Residue replacements in an antibody Fv modelled against an Alicyclobacillus thioesterase domain-containing protein

The starting design was an antibody Fv that lay across strands and adjoining loops of the target, a thioesterase domain-containing protein from Alicyclobacillus. All structures and binding effects described here were computed, and none was measured.

Target sequence: MRFILQPLDQFLGFQYQRLSSARVLILLQLKPIHFNSVGVVHGGIISTMVDVAMSNLVEADENGVQRAVTTDLHTTFVTGATGEMLAAEASIVKQGRRLMYAECEVRNDQDQLVARSVGTFFMKQTE

Starting design: VH: EVQLVESGGGLVQPGGSLRLSCAASGFTIDKYVMNWVRQAPGKGLEWVSYIISGTNRKYYADSVKGRFTISRDNAKNSLYLQMNSLRAEDTAVYYCARMPNEYNGEEHGGHWGQGTLVTVSS VL: DIQLTQSPSSLSASVGDRVTITCQASQDILDALNWYQQKPGKAPKLLIYDADKLDTGVPSRFSGSGSGTDFTFTISSLQPEDIATYYCQQNFNKSSWTFGGGTKVEIK

Here is the predicted structure of the unmutated complex.
Amino acid sequence: MRFILQPLDQFLGFQYQRLSSARVLILLQLKPIHFNSVGVVHGGIISTMVDVAMSNLVEADENGVQRAVTTDLHTTFVTGATGEMLAAEASIVKQGRRLMYAECEVRNDQDQLVARSVGTFFMKQTE
Amino acid sequence: EVQLVESGGGLVQPGGSLRLSCAASGFTIDKYVMNWVRQAPGKGLEWVSYIISGTNRKYYADSVKGRFTISRDNAKNSLYLQMNSLRAEDTAVYYCARMPNEYNGEEHGGHWGQGTLVTVSS
Amino acid sequence: DIQLTQSPSSLSASVGDRVTITCQASQDILDALNWYQQKPGKAPKLLIYDADKLDTGVPSRFSGSGSGTDFTFTISSLQPEDIATYYCQQNFNKSSWTFGGGTKVEIK
């Protein structure tokens, strides 16, 4: 299944895996540019990871263009992110005809929960 | 060439322990979801456990939870299954399996090892 | 747990016949369904993943279709080497992957 192609993800260093048609994993090898002034991963990086992970639960079209758009995204930051790698695992909670409800958990390489997110996505009609 | 080779099966008494190994070649094990699947003699396939790529996240079937531990050693490119408190119903051929994966736009097919037999009997 | 019901449990067909096997899930699993072939005494081999996608090197006579709860596996023209047991498998649920009971395919 095709992933959404966008330059921001490549710039940030995201790596994409599809675990199943209902589960996506985004991996990020942490580098100094990802950290904020207090020494933890910037919340904006984590928010981007969860949006990208959940958006990719819907297969992109043949040109890498997304077929669903984010309508609501709520992220709870559980602890400051540290370590060598972050992984965002997104899962479909409910798939309707026009709306997809998804969830995502972000963990570091030591399996510590960093953030939890839920999102709602509007499905563009396919034909 | 992708290969998965299981080893460590054998005969063990109920309550005993075994450690299964799966040596991978032709690909990097930590980039894939890696699985153990078993098949009791004359029966169908039963999922046992998997480990998520890139992290230490692990999942287990209810029938083995608390008794079995999946792990990987990236330096040896190998997958393991530690089996404790073995029961007669754990008797099966155990397969190491790689799931199909799309990694950064490249598609990678699934692959299964040959299996290793575990017999739990008095 | 998500139960997968395969039908039929066995079948016999002639070389060249179209063979159809069904798999029904106890709940909506979207496209998270795979099909495996297992020849006697051999390890399973993945044929179809995500309901309709052929794995690398799989002959085009094999195909899959369906979504949600109803899935179909088809061999368009049965060959002698297709004698095997076929299993469906879901990986929708992160901690409860399940297989169907299998369908044994034989040549008349």

Residues are numbered sequentially along each chain, without an antibody numbering scheme. Heavy CDR-H3 ran alongside the target strand from Gln15 to Arg18, while CDR-H2 reached target Gln17, Arg23, Leu25, Glu89, Arg107 and Asp111. The light chain covered the target loop at Ser21 and Ala22 and extended to Ile92 and Gln95. Each round was made on, and compared with, the best design so far, called the working design.

1. Heavy I52F replaced a CDR-H2 isoleucine that rested on target Leu25. The predicted effect was negative. Phenylalanine touched target Leu19 and Glu89 as well as Leu25, but a rigid, nonpolar ring may have been a poor neighbour for the glutamate.

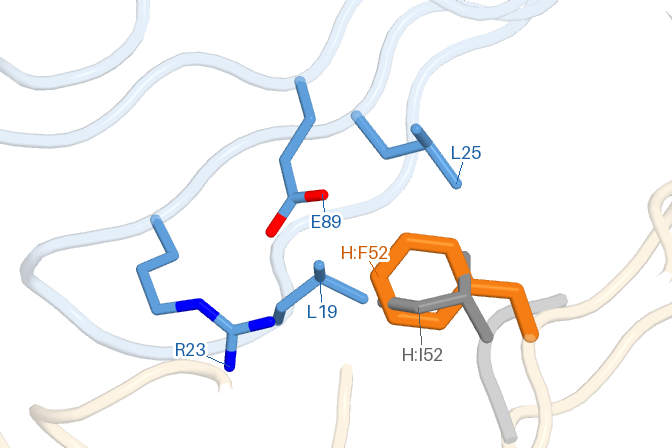
Heavy I52F near target Leu19, Arg23, Leu25 and Glu89, with the old side chain in gray, the new one in orange and target residues in blue. Here and below, any dashes link polar atoms that lie close in one sampled model; a bond that most other predictions lack is treated as absent in the text.

2. Heavy Y59H exchanged a CDR-H2 tyrosine that hydrogen-bonded to target Glu89. The predicted effect was neutral, and the working design stayed. Histidine made no lasting contact, and light Lys94 came away from target Arg23. The tyrosine's bond was apparently dispensable.

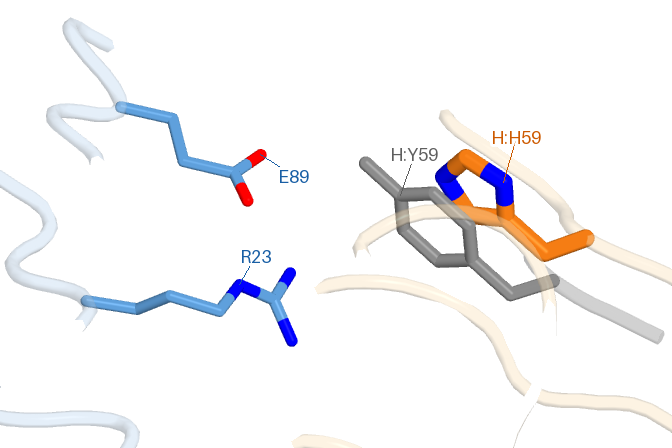
Heavy Y59H with target Arg23 and Glu89.

3. Heavy K31L+R57Q+Y103N altered all three heavy loops. Lys31 had bonded through its backbone to target Gln17, Arg57 had lain against target Arg107 while pairing with Asp111, and Tyr103 had engaged target Gln15 and Gln17. Together they had a negative predicted effect. Leu31 kept the backbone bond, but Gln57 could form no salt bridge and Asn103 only grazed the strand. Heavy Asn104 also lost its bonds to target Tyr16. These losses probably outweighed new light-chain bonds to target Leu19 and Ser21, though no single replacement could be blamed.

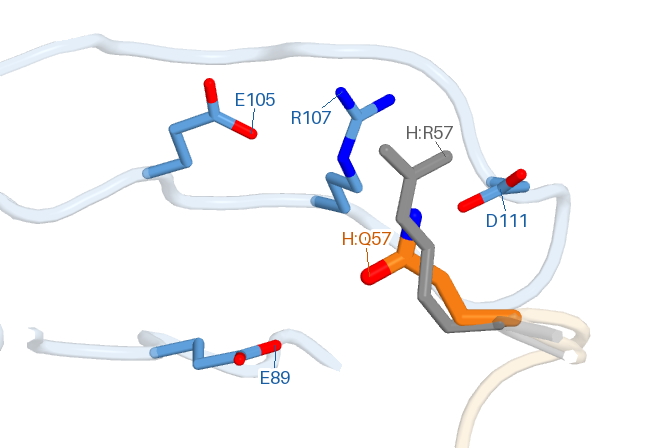
Heavy R57Q with target Glu89, Glu105, Arg107 and Asp111.

4. Heavy N101Y+E102R was combined with light F92M. In CDR-H3, Asn101 had brushed target Gln17 and Arg18, while Glu102 had contacted Met1, Phe3 and the Arg18 backbone. Light Phe92 had covered target Ala22. The set was negative in its predicted effect. Tyr101 lay on Gln17, light Met92 still met Ala22, and Arg102 kept Phe3 and the backbone bond but lost Met1. A positive charge near target Arg18 or the added bulk at heavy 101 may have contributed.

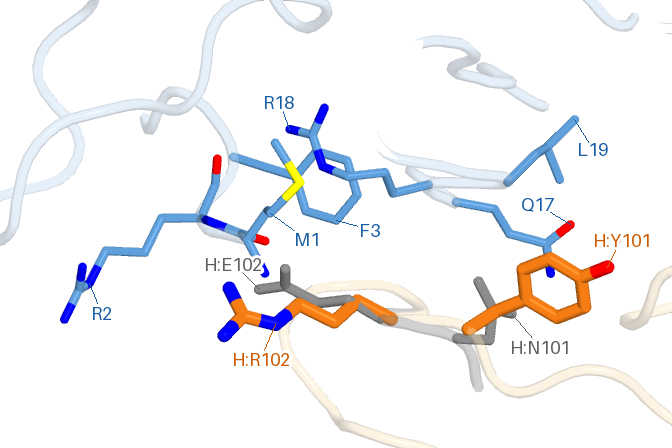
Heavy N101Y+E102R with target Met1, Phe3, Gln17 and Arg18.

5. Heavy T55S removed a methyl group from a CDR-H2 residue in faint contact with target Leu27 and Ala87. The prediction was essentially unchanged, and the replacement was not kept. Serine skimmed target Ala87 and the stretch around Asp109, while heavy Ile52 left target Leu25. The methyl group seemed to matter little.

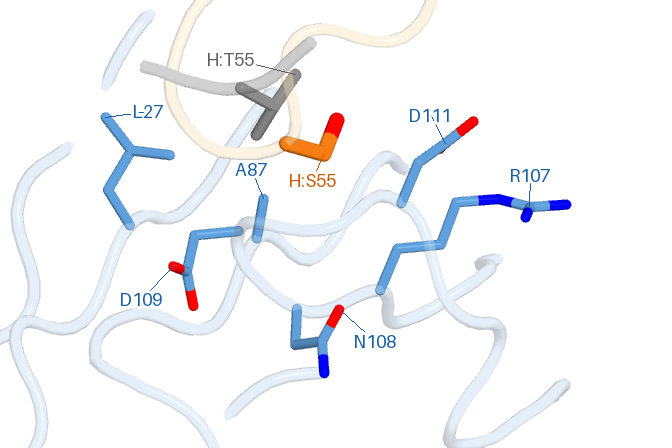
Heavy T55S with target Leu27, Ala87, Arg107 and Asp109.

6. Light W97Y replaced a CDR-L3 tryptophan that scarcely reached target Arg23. The predicted effect was positive, and this became the working design. Tyrosine hydrogen-bonded to Arg23, which suggested that its hydroxyl gave the guanidinium group an acceptor that tryptophan lacked.

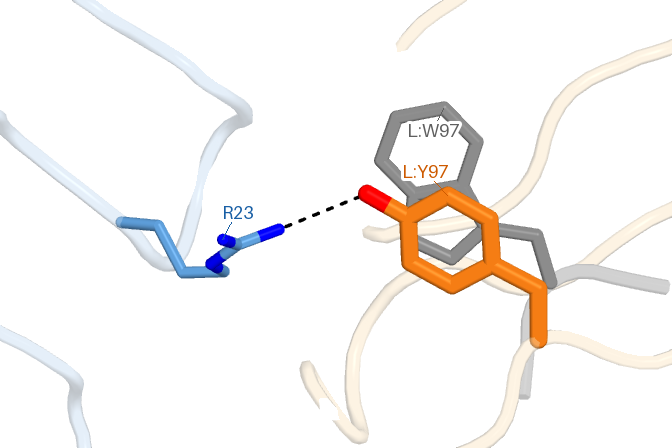
Light W97Y with target Arg23.

7. Heavy Y103I changed the CDR-H3 tyrosine that bonded to target Gln15 and leaned on Gln17. With a neutral predicted effect, it was set aside. Isoleucine gave up the hydrogen bond but still covered Gln17, so nonpolar contact there appeared sufficient.

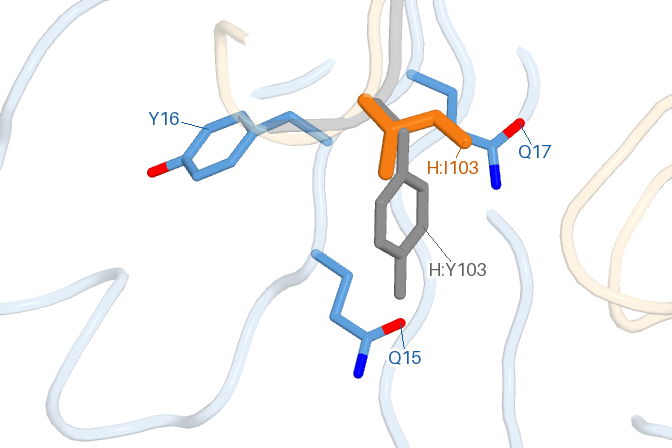
Heavy Y103I with target Gln15, Tyr16 and Gln17.

8. Heavy S53P+N101Q was joined with light F92Y. In the working design, heavy Ser53 and Asn101 both hydrogen-bonded to target Gln17, and light Phe92 sat on target Ala22. A negative effect was predicted. Gln101 preserved its bond and Tyr92 added one to the backbone of target Ile92, but Pro53 traded the serine's bond for contact with target Leu25. That trade, or proline's constraint on CDR-H2, was a plausible but untested cause.

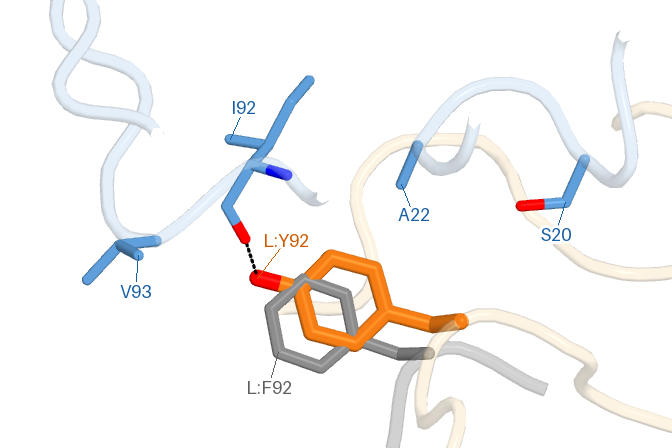
Light F92Y with target Ser20, Ala22, Ile92 and Val93.

9. Light K94D reversed the charge of a CDR-L3 lysine that lay along target Arg23 and now formed a salt bridge with Glu105. The predicted effect was strongly negative. Aspartate hardly reached Arg23, and new bonds from light Asn91 to target Leu19 and Ser20 did not compensate. The position probably needed length and positive charge to suit the acidic surface of target Glu89 and Glu105.

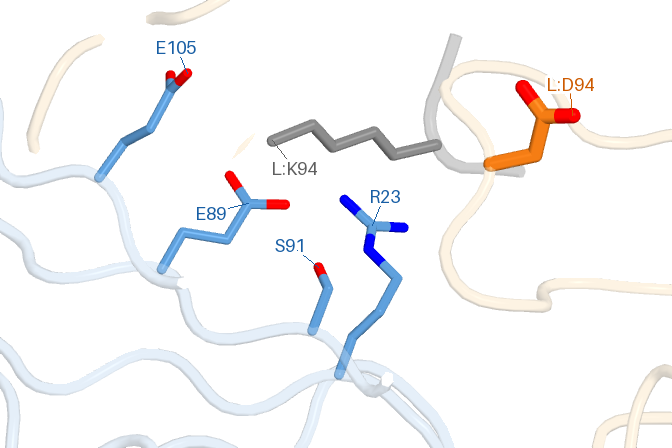
Light K94D with target Arg23, Glu89, Ser91 and Glu105.

10. Heavy N101Q, now alone, lengthened the amide that bonded to target Gln17. Its predicted effect was negligible, and asparagine remained. Glutamine held the same bond and added contact with target Leu19. Either amide seemed to serve, which pointed to the other replacements as the likelier source of the loss in round 8.

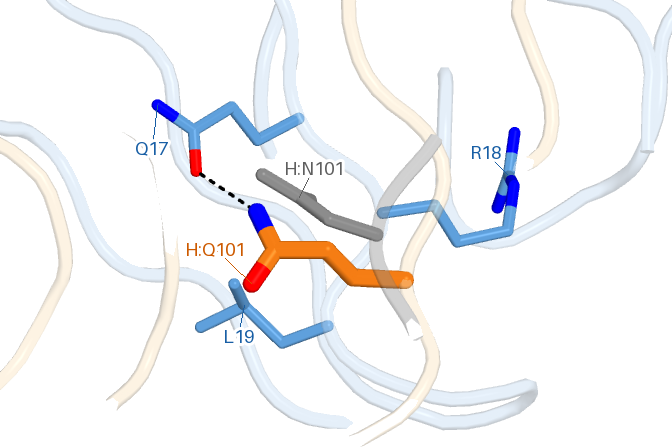
Heavy N101Q with target Gln17, Arg18 and Leu19.

11. Heavy Y32F+I52R was made together with light D31K. Heavy Tyr32 had no persistent target contact, heavy Ile52 rested on target Leu25, and light Asp31 in CDR-L1 grazed target Ser21. The combination had a positive predicted effect and became the working design. Arg52 lay across target Leu19 and Leu25 and formed a salt bridge with Glu89. Light Lys31 bonded through its backbone to Ser21, light Asn91 did likewise with target Arg23, and Phe32 stayed clear of the target. Arginine reached the same residues as phenylalanine had in round 1, but with a charge complementary to Glu89. This was a likely contribution, although it was not isolated.

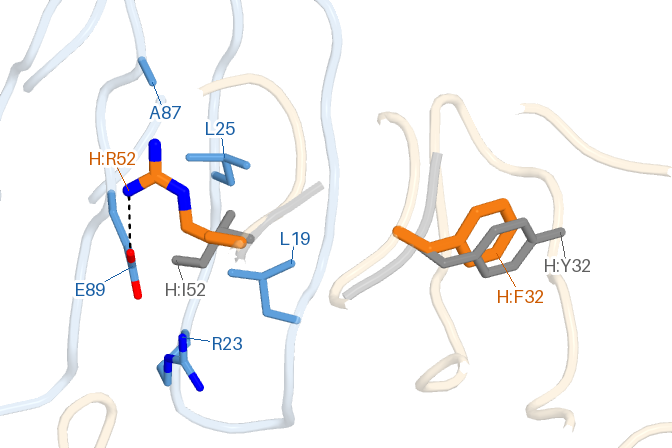
Heavy Y32F+I52R with target Leu19, Arg23, Leu25 and Glu89.

12. Heavy Y103I+E107R was paired with light L30I. Heavy Tyr103 by then rested only on target Gln17, heavy Glu107 brushed target Met1, and light Leu30 touched target Ile92 and Gln95. The predicted effect was positive, so all three were carried forward. Ile103 kept Gln17, light Ile30 kept only Ile92, and the new heavy Arg107 made no stable contact. The contacts did not explain the gain.

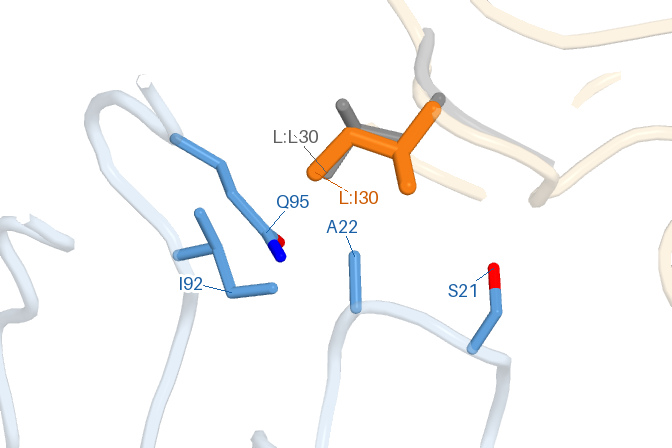
Light L30I with target Ser21, Ala22, Ile92 and Gln95.

13. Heavy N101Y replaced the asparagine that both bonded to and lay against target Gln17. The predicted effect proved negative. Tyrosine spread over target Gln17, Arg18 and Leu19 but lost the hydrogen bond. Since glutamine had been tolerated, an amide partner for Gln17 seemed more useful here than broader contact.

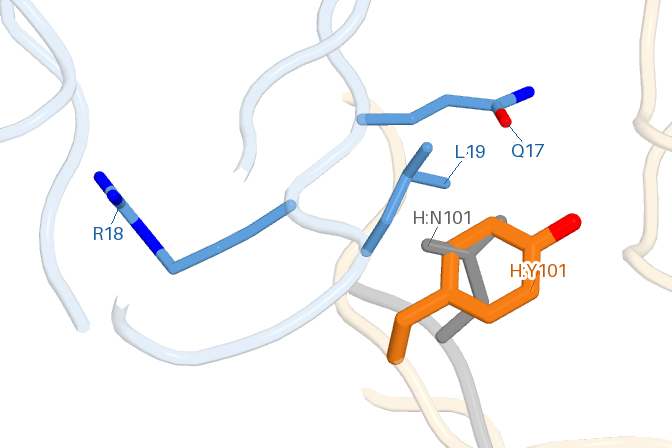
Heavy N101Y with target Gln17, Arg18 and Leu19.

14. Heavy Y50P removed a CDR-H2 tyrosine that hydrogen-bonded to target Arg23. A large negative effect was predicted. Proline did not reach the target, and light Asn91 also lost its bond to Arg23. Heavy Arg52 left target Leu25 and came close to the like charge of Arg23. The tyrosine may have organised this cluster, although proline could also have distorted the binder's backbone.

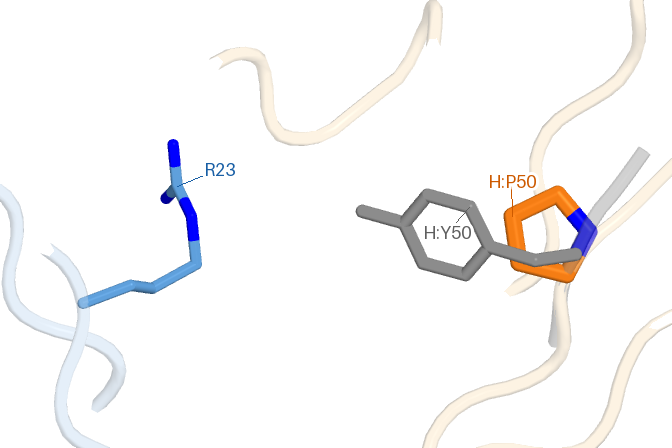
Heavy Y50P with target Arg23.

15. Heavy E102W replaced the glutamate that touched target Met1 and Phe3 and held Arg18 through both backbone bonding and a salt bridge. The predicted effect was neutral, and glutamate was retained. Tryptophan kept Met1, Phe3 and the backbone bond, and its packing against Arg18 perhaps made up for the salt bridge.

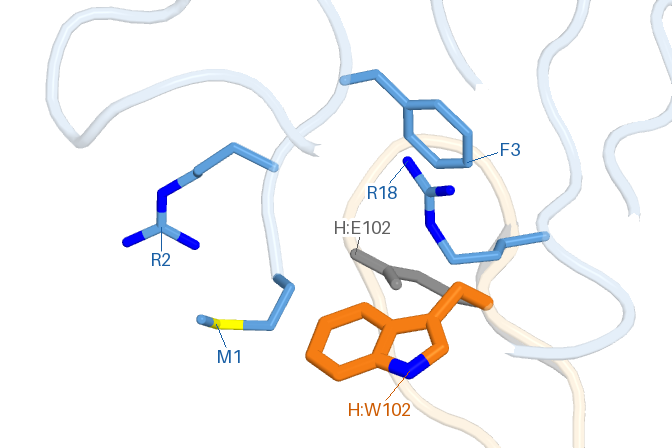
Heavy E102W with target Met1, Arg2, Phe3 and Arg18.

16. Light Y97R exchanged the tyrosine that bonded to target Arg23. The effect on predicted binding was negative. Arginine placed a positive charge beside Arg23, and both heavy Tyr50 and light Lys94 lost their hold on that residue. Repulsion in place of a hydrogen bond was the likely cause.

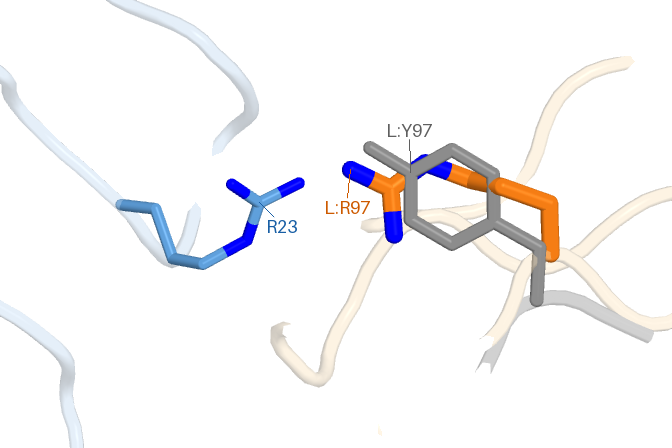
Light Y97R with target Arg23.

17. Heavy S53R+I103V was combined with light F92Y. Heavy Ser53 had bonded to target Gln17, heavy Ile103 had covered it, and light Phe92 had rested on target Ala22. The predicted effect was strongly negative. Arg53 turned to target Gln15 and Leu27, Val103 lost contact, and heavy Glu102 lost its salt bridge with target Arg18. Tyr92 again bonded to the backbone of target Ile92. The weakened hold on Gln17 was a plausible cause, but the replacements were not separated.

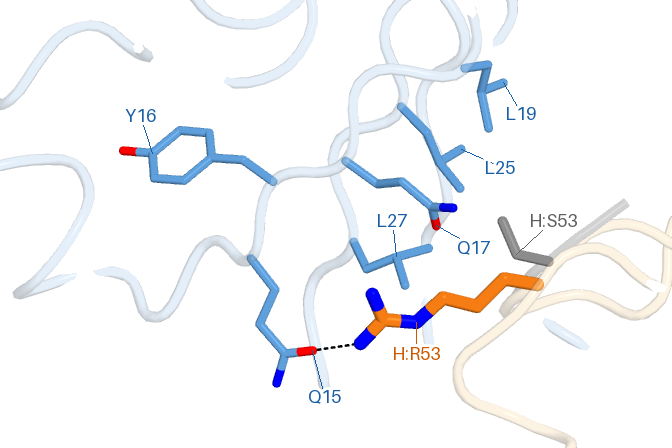
Heavy S53R with target Gln15, Gln17, Leu25 and Leu27.

The best design overall was that of round 12, carrying heavy Y32F+I52R+Y103I+E107R and light L30I+D31K+W97Y. Its predicted binding was far better than that of the starting design, and its interface was modelled with confidence.

Final design: VH: EVQLVESGGGLVQPGGSLRLSCAASGFTIDKFVMNWVRQAPGKGLEWVSYIRSGTNRKYYADSVKGRFTISRDNAKNSLYLQMNSLRAEDTAVYYCARMPNEINGERHGGHWGQGTLVTVSS VL: DIQLTQSPSSLSASVGDRVTITCQASQDIIKALNWYQQKPGKAPKLLIYDADKLDTGVPSRFSGSGSGTDFTFTISSLQPEDIATYYCQQNFNKSSYTFGGGTKVEIK

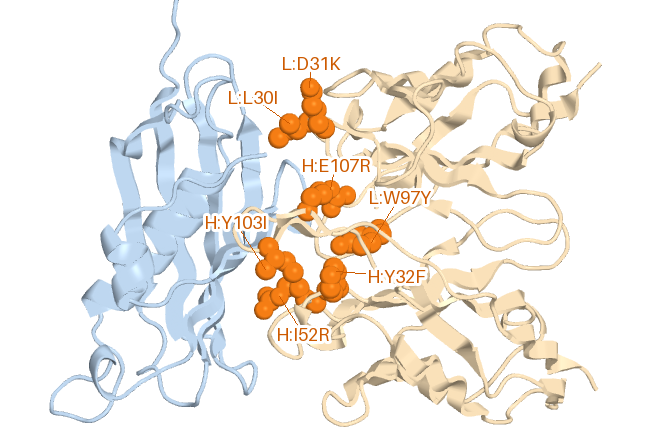
The final complex, with the target in pale blue, the binder in pale orange and side chains that differ from the start as orange spheres.

The predictions favored surrounding target Arg23 with tyrosine hydroxyls from heavy 50 and light 97, and meeting the nearby acids with long, positive side chains. Light Lys94 served target Glu105, and heavy Arg52, supported only in combination, served Glu89 while covering Leu19 and Leu25. At target Gln17, they favored an amide at heavy 101 and, less certainly, serine at heavy 53 and a residue large enough to make contact, such as isoleucine or tyrosine, at heavy 103. Backbone bonds from heavy 102 and 104 to target Arg18 and Tyr16, and from light 31 and 32 to target Ser21, ran through the modelled interface. Heavy 55, 59 and 102 each tolerated an alternative.

The predictions disfavored an acid at light 94, arginine at light 97, proline at heavy 50, and the aromatic rings tried at heavy 52 and 101. Across this surface, matching the target's charges and hydrogen-bonding groups generally appeared to matter more than touching additional residues.